Q: The target is a bacterial DUF523 domain-containing protein: MLVSACLLGCRCRWDGRDKLDAALVGRIGSDAVAFCPEEAAGLGTPRPRASFQGGDGEAVWSGKARVLDEHGRDVTRDFKRGAARALAAALGAGLTSAVLKEGSPSCGTGWVEVEGVRVGGVGVTAALFARAGLMTAPA

The starting antibody Fv, numbered sequentially along each chain, is: VH: QVQLQQSGAELMKPGASVKISCKATGYIFTHYFLEWVKQRPGHGLEWIGEILPIIDLLNYNEKFKGKATFTADTSSNTAYMQLSSLTSEDSAVYYCARFDYTSTKSVMYWGQGTSVTVSS VL: DIKMTQSPSSMYASLGERVTITCKASQDINNFLSWFQQKPGKSPKTLIYRASNLADGVPSRFSGSGSGQDYSLTISSLEYEDMGIYYCLQYFKNPKTFGSGTKLEIK

Predicted structure:
Amino acid sequence: MLVSACLLGCRCRWDGRDKLDAALVGRIGSDAVAFCPEEAAGLGTPRPRASFQGGDGEAVWSGKARVLDEHGRDVTRDFKRGAARALAAALGAGLTSAVLKEGSPSCGTGWVEVEGVRVGGVGVTAALFARAGLMTAPA
Amino acid sequence: QVQLQQSGAELMKPGASVKISCKATGYIFTHYFLEWVKQRPGHGLEWIGEILPIIDLLNYNEKFKGKATFTADTSSNTAYMQLSSLTSEDSAVYYCARFDYTSTKSVMYWGQGTSVTVSS
Amino acid sequence: DIKMTQSPSSMYASLGERVTITCKASQDINNFLSWFQQKPGKSPKTLIYRASNLADGVPSRFSGSGSGQDYSLTISSLEYEDMGIYYCLQYFKNPKTFGSGTKLEIK
Repeated sequence: MLVSACLLGCRCRWDGRDKLDAALVGRIGSDAVAFCPEEAAGLGTPRPRASFQGGDGEAVWSGKARVLDEHGRDVTRDFKRGAARALAAALGAGLTSAVLKEGSPSCGTGWVEVEGVRVGGVGVTAALFARAGLMTAPA
Repeated sequence: QVQLQQSGAELMKPGASVKISCKATGYIFTHYFLEWVKQRPGHGLEWIGEILPIIDLLNYNEKFKGKATFTADTSSNTAYMQLSSLTSEDSAVYYCARFDYTSTKSVMYWGQGTSVTVSS
Repeated sequence: DIKMTQSPSSMYASLGERVTITCKASQDINNFLSWFQQKPGKSPKTLIYRASNLADGVPSRFSGSGSGQDYSLTISSLEYEDMGIYYCLQYFKNPKTFGSGTKLEIK
């Protein structure tokens, strides 16, 4: 099972913090493979906060939306690169499922922020995983 | 045993096109990025781009857009790179390589290389 | 594009000597750096990935270090089989970019 690295105690969020989920760690044990799509994309830690414009992660892959950081820079290519690297890592490890950090522009599985507003939708990585047939679940 | 077997040397005329093959064995072809790299004496190594076959995701170095075109045949586990409008600057050894992005390894496994010579 | 400045371009060293090759990136690459060895007429072989991790089957005399923009490959005790050309590669951002190479010869 691939797991967003911050959920396992890695300090790889945009703000340099983790989102350790002790209940999740107890459920999955040591079988987890940790990955941070945004760090794999070369965005660094810490990094400017990012959000969607025009739609969610599925709209990004359809060419109808983009991801902007808080300085107005277009980081869509970076998020797509990180998502593709995460997918390759999951597939190379023989994984069929992932637990992803909810609400993240990369990993959100049920909701994301678009133009500052919480909406139903998926992150860039979650969207790509779904297209490739990997099951995703929120943390 | 990851193995990448490339097609043989090519002697080409200017203006022609050439298609280099890279046959993968020992791993699940569709599940890894496959990289293309150019090596020319005096110019070192240059990354041309990559393909992730399972979703046909293509990333080109901007320098090689219009020159190189990647395809993959998942039924034969073979990646292809076509080089168009050949010039003497395209004379080089071309490698394919598999990139492993797992969190515990980020290793490239290289093919043996394909020499392309463009005559004047 | 991230430029990789590799030095030295060539060097001679004696058997048993400690050898250090460096690469400097034009920006922070967060340890997304690999080292390769290429022998004449052969394809490159991965030595080090993620700046400091030894690839499978690579002798323990090889090590990688560094962070940020500055990275080094060290051979603790040079052996005859270590002759060849060494390259670094950043894979932090696309396009991936290589250093210009270091030719290592035994004197």

A: All structures and binding effects discussed here are predicted by computation rather than measured.

Q: Is binding to the target preserved in the light-chain N94H variant?

A: It is predicted to be preserved and improved, so the change is kept. Like the asparagine, the histidine in CDR-L3 rests against target R81 and hydrogen-bonds to target R85. Its ring may offer these arginines a broader surface, but the unchanged contacts do not explain the gain.

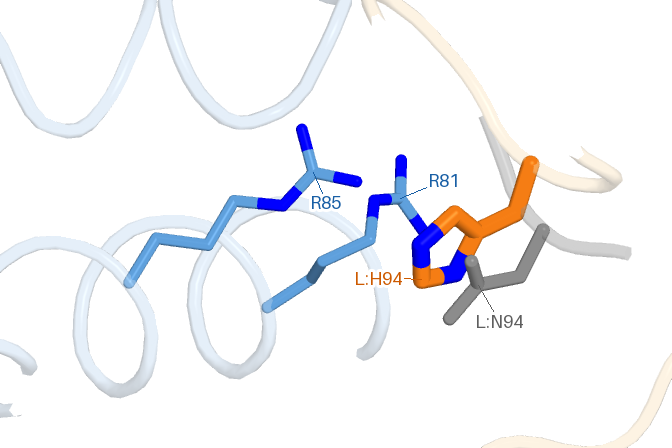
Light-chain N94H beside target R81 and R85, with the old side chain gray, the new one orange and target residues blue. Dashes in these pictures mark polar contacts in a single prediction; the text counts only contacts that most of the models share.

Q: Is heavy-chain Y101L likely to strengthen binding?

A: No, it probably weakens it greatly, and the tyrosine stays. This CDR-H3 residue lies against target R85 and hydrogen-bonds to it. Leucine cannot form that bond, which may matter here, but the variant cannot be placed reliably on the target, so its contacts are unknown.

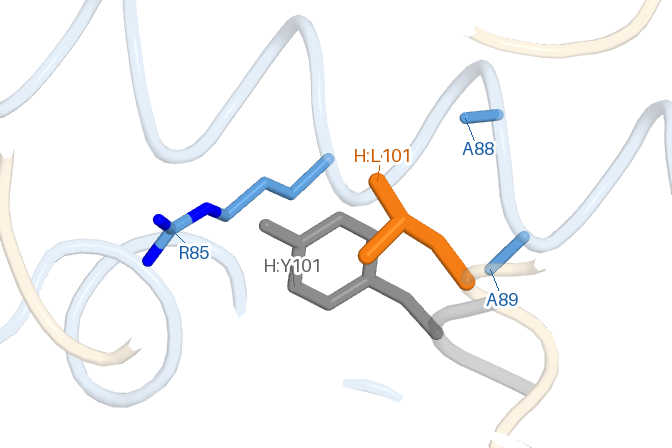
Heavy-chain Y101L with target R85, A88 and A89.

Q: Claim: the light-chain F32Y variant is a better binder than the best design so far. Agree or disagree?

A: Disagree; it is predicted to bind worse and is dropped. The CDR-L1 phenylalanine sits against target A40, whereas tyrosine only grazes target E39 and A40. The added hydroxyl may keep the ring from settling onto the small, nonpolar alanine.

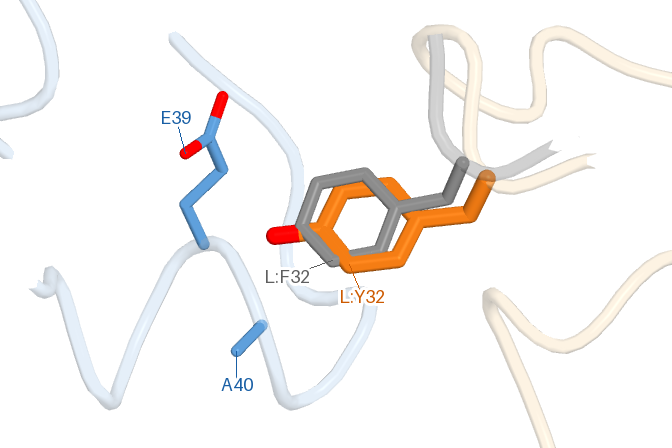
Light-chain F32Y with target E39 and A40.

Q: Is binding preserved with heavy-chain F33Q?

A: No, predicted binding is reduced, so phenylalanine remains. Its ring in CDR-H1 covers target A84, R85 and A88 on one face of a helix, while glutamine just brushes the first two. A flexible polar side chain seems a poor cover for this alanine-rich patch.

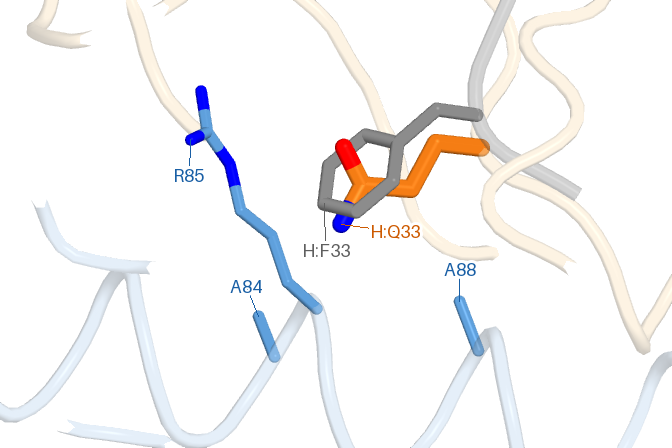
Heavy-chain F33Q with target A84, R85 and A88.

Q: Is heavy-chain L52R likely to strengthen binding?

A: No, it is expected to weaken it severely, and leucine stays. This CDR-H2 residue makes only glancing contact with target A84 and A88, and the arginine variant has no dependable modelled arrangement. A long, charged side chain plausibly fits badly so near the nonpolar helix face.

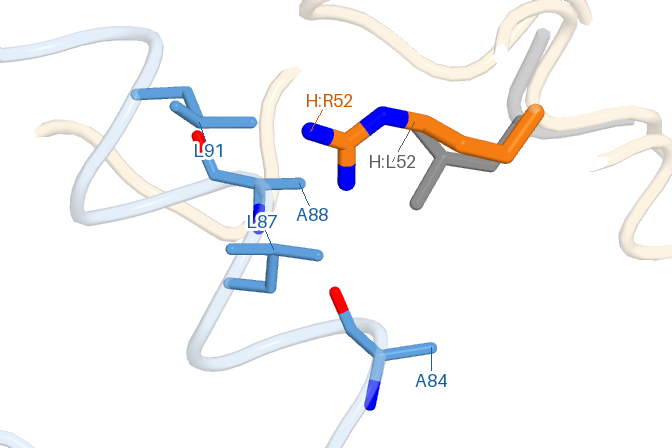
Heavy-chain L52R, laid onto the earlier design's pose, with target A84, L87, A88 and L91.

Q: Claim: heavy-chain F33Y improves on the best design so far. Agree or disagree?

A: Disagree; predicted binding is about equal, and the change is not kept. Tyrosine covers target A84, R85 and A88 as phenylalanine does, although heavy-chain I55 loses contact with target L87. Together with the glutamine result, this suggests that the aromatic ring is what matters.

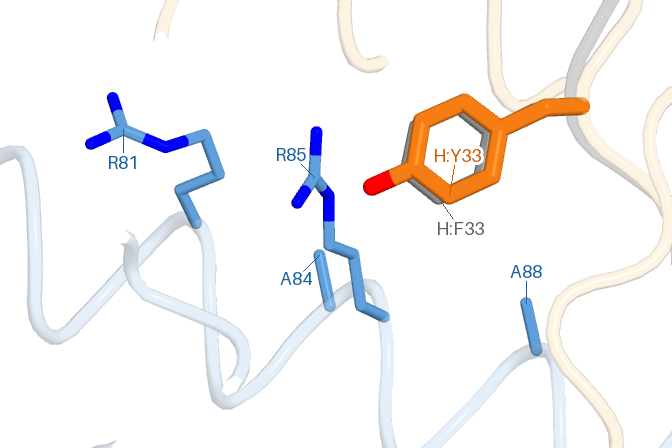
Heavy-chain F33Y with target R81, A84, R85 and A88.

Q: Is binding preserved in the heavy-chain I55V variant?

A: Preserved and improved, by prediction, so valine is carried forward. The CDR-H2 isoleucine touches target L87 and L128; valine keeps both and adds target R131 and A132. Being shorter by a carbon may let it nestle closer to the helices while remaining hydrophobic.

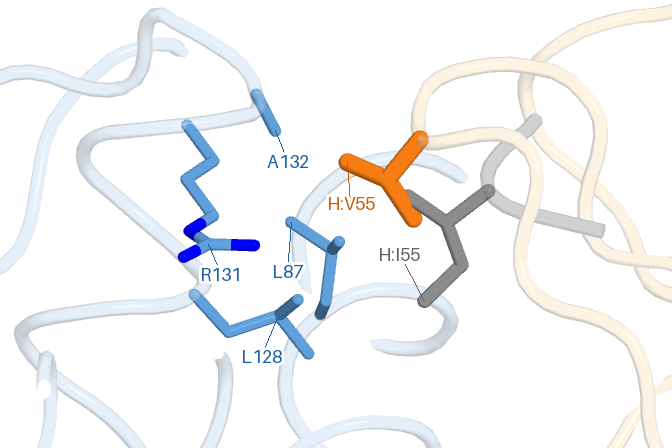
Heavy-chain I55V with target L87, L128, R131 and A132.

Q: Is light-chain F92V likely to strengthen binding?

A: Yes, a gain is predicted, and it joins the best design so far. Both residues at this CDR-L3 position contact target G42 and form a backbone hydrogen bond with target R81. The contacts leave the gain unexplained, though a compact side chain may fit more easily against the target's loop.

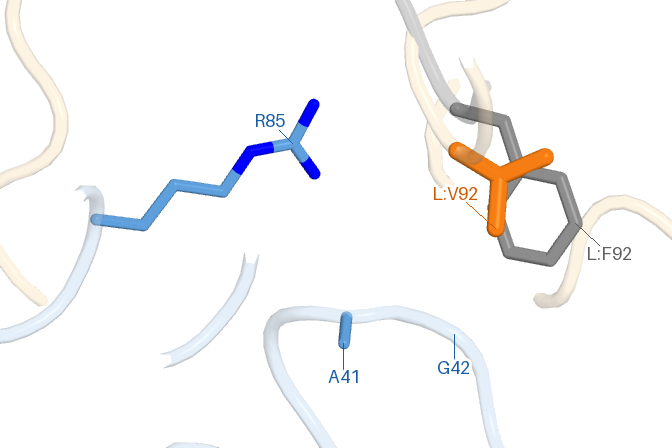
Light-chain F92V with target A41, G42 and R85.

Q: Claim: light-chain N30R makes a better binder. Agree or disagree?

A: Disagree; it is computed to be about equal, so asparagine stays. The CDR-L1 asparagine hardly reaches target G44, whereas arginine lies against target G42 and G44. The cost of immobilizing a long side chain may offset the added contact.

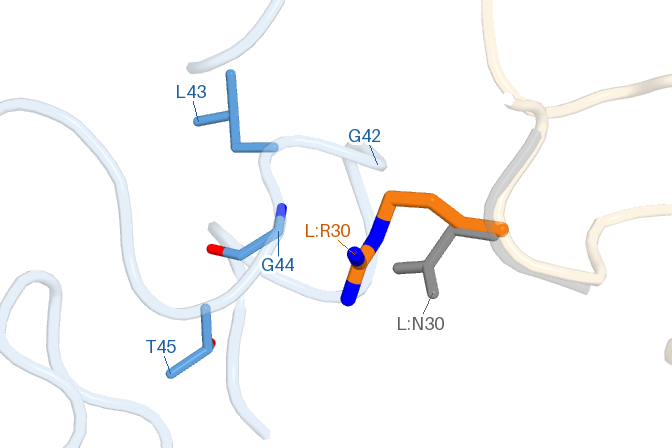
Light-chain N30R with target G42, L43, G44 and T45.

Q: Is binding preserved when heavy-chain F99W and M108F are made together?

A: It is preserved and improved in the predictions, and both CDR-H3 changes are kept. Heavy-chain F99 has no consistent target contact, while the tryptophan reaches target R85, and its broad ring suits an arginine's flat, charged end. Heavy-chain position 108 makes no lasting contact before or after, so any effect there is presumably indirect. This trial cannot separate the two contributions.

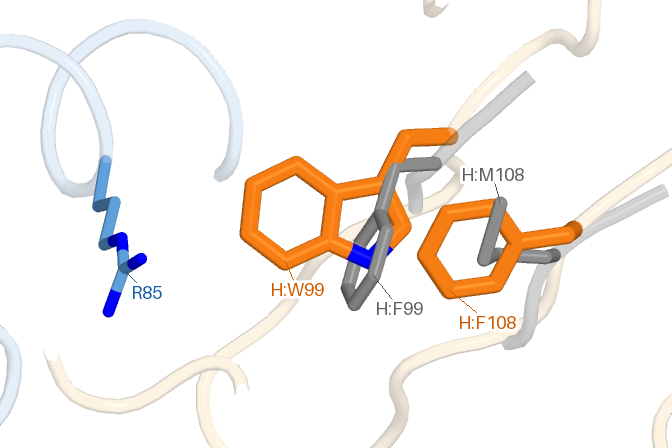
Heavy-chain F99W and M108F with target R85.

Q: Is heavy-chain Y32R likely to strengthen binding?

A: No, it is predicted to be neutral and is left out. The CDR-H1 tyrosine rests on target G92, while arginine only skims target L91 and G92. Neighboring heavy-chain F33 picks up contact with target R85, which it lacks in the best design so far, and this may compensate.

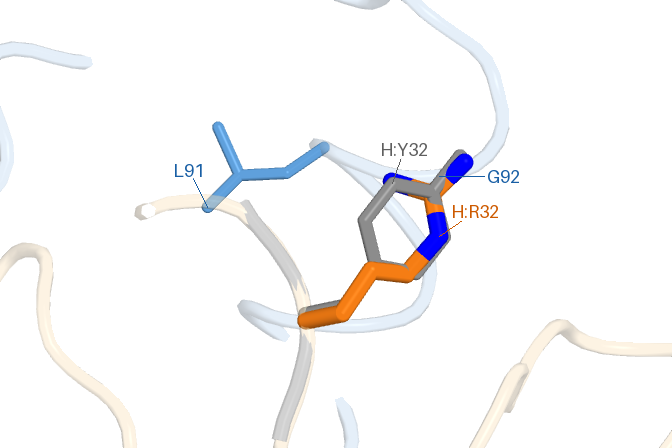
Heavy-chain Y32R with target L91 and G92.

Q: Claim: heavy-chain W99F with light-chain H94F beats the best design so far. Agree or disagree?

A: Disagree; modelled binding is about equal, and neither change is adopted. Heavy-chain position 99 loses its contact with target R85 while heavy-chain F33 gains one. At light-chain position 94, histidine and phenylalanine both simply lean on target R81. The tryptophan appears dispensable in this combination, although the two changes could be offsetting each other.

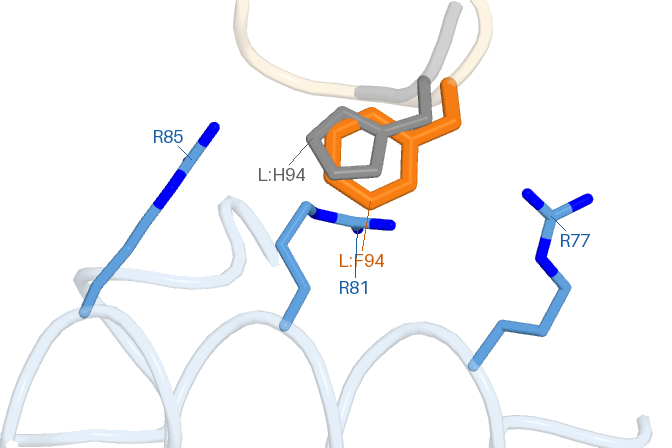
Light-chain H94F with target R77, R81 and R85.

Q: Is binding preserved with heavy-chain Y32N and light-chain K96R together?

A: No, it is predicted to fall sharply, and both are discarded. The asparagine loses the tyrosine's contact with target G92. In CDR-L3, arginine, like lysine, puts a positive charge near target R85, and its bulkier tip might worsen the repulsion. Either change, or both, could be responsible.

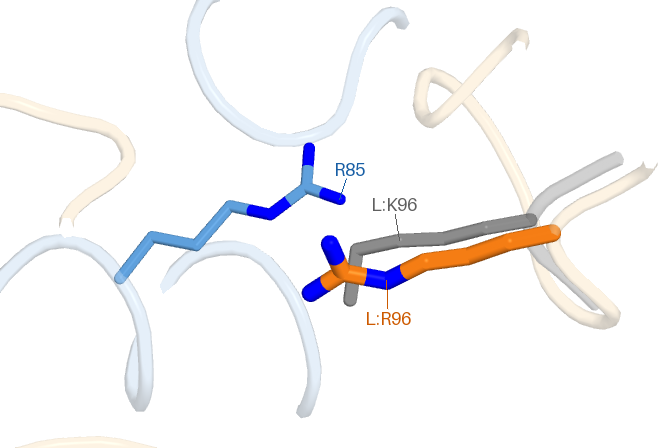
Light-chain K96R with target R85.

Q: Is heavy-chain Y101L likely to strengthen binding in the design as it now stands?

A: No, the prediction is neutral, so tyrosine is retained. It now contacts target F35 and R85 without the earlier hydrogen bond. Leucine keeps only the target R85 contact, and heavy-chain F33 gains one there too. The contrast with the earlier large predicted loss suggests that the changes kept since then make the interface less reliant on this tyrosine.

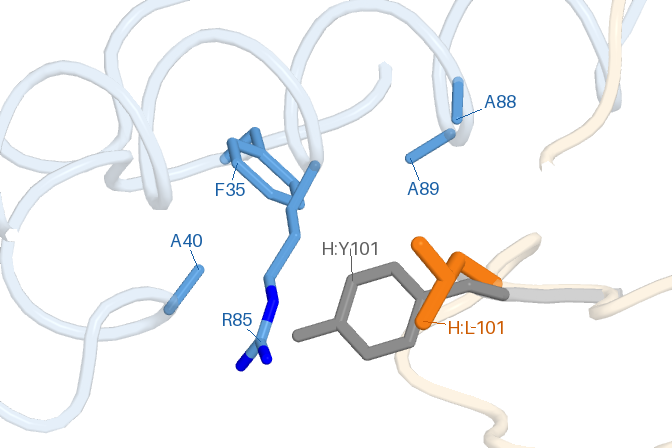
Heavy-chain Y101L with target F35, A40, R85, A88 and A89.

Q: Claim: the heavy-chain I54V variant is a better binder. Agree or disagree?

A: Disagree; it is expected to bind about equally, and isoleucine stays. Either residue in CDR-H2 meets target L91, and heavy-chain F33 again gains contact with target R85. The smaller hydrophobic side chain seems sufficient but reaches nothing new.

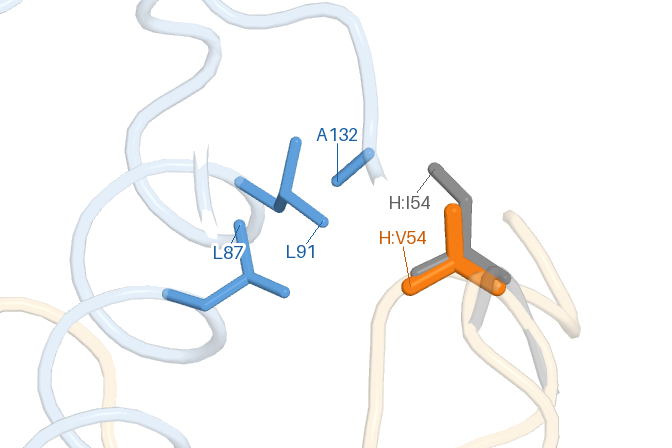
Heavy-chain I54V with target L87, L91 and A132.

Q: Is binding preserved in the heavy-chain S103Y variant?

A: Yes, predicted binding is essentially preserved, but with no gain the serine remains. This CDR-H3 serine touches target F35; tyrosine also reaches target A40 and hydrogen-bonds to target E39. The new bond may only repay the cost of pulling water away from the glutamate.

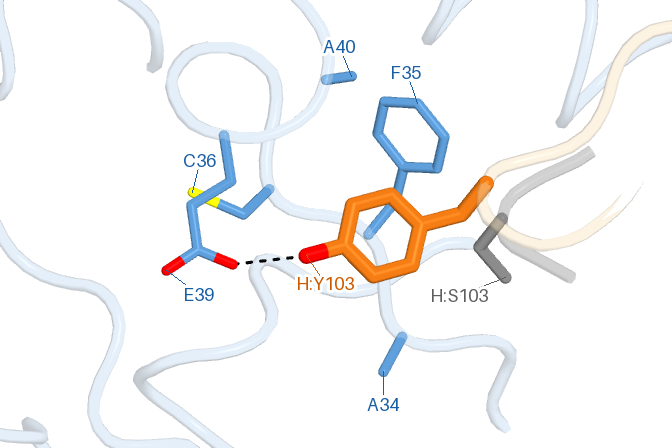
Heavy-chain S103Y with target A34, F35, C36, E39 and A40.

Q: Which design is best overall?

A: The one with heavy-chain I55V, F99W and M108F and light-chain F92V and N94H. It is predicted to bind far better than the starting antibody, with a confidently modelled interface.

Its sequence is: VH: QVQLQQSGAELMKPGASVKISCKATGYIFTHYFLEWVKQRPGHGLEWIGEILPIVDLLNYNEKFKGKATFTADTSSNTAYMQLSSLTSEDSAVYYCARWDYTSTKSVFYWGQGTSVTVSS VL: DIKMTQSPSSMYASLGERVTITCKASQDINNFLSWFQQKPGKSPKTLIYRASNLADGVPSRFSGSGSGQDYSLTISSLEYEDMGIYYCLQYVKHPKTFGSGTKLEIK

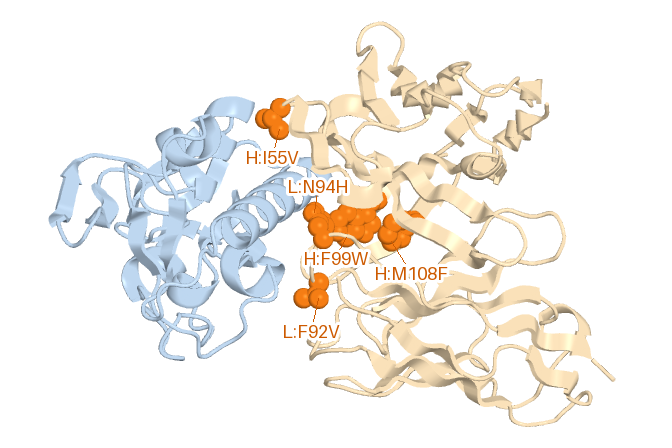
The whole final complex, with the target pale blue, the binder pale orange and side chains that differ from the start as orange spheres.

Q: What does this target want from a binder?

A: The predictions favor nonpolar cover for its helices. That means an aromatic ring at heavy-chain 33 over target A84 and A88, a branched hydrophobic residue at heavy-chain 54 against target L91, and a compact valine at heavy-chain 55 among target L87, L128, R131 and A132. Heavy-chain H31, Y32 and L57 extend the cover to target L91, G92 and W61, respectively.

Around the target's arginines, the favored design uses rings and backbone hydrogen bonds. Heavy-chain W99, introduced together with F108, joins heavy-chain Y101 and the backbone of light-chain Y91 at target R85. Light-chain H94 and the backbone of light-chain V92 meet target R81, while light-chain K93 forms a salt bridge with target D78. Valine is preferred to phenylalanine at light-chain 92 beside target G42, and phenylalanine to tyrosine at light-chain 32 against target A40.

The predictions argue against glutamine at heavy-chain 33, arginine at heavy-chain 52, and heavy-chain Y32N paired with light-chain K96R. Extra contacts from larger residues at light-chain 30 or heavy-chain 103 bring no predicted gain, and whether heavy-chain Y101 can be replaced depends on the rest of the design.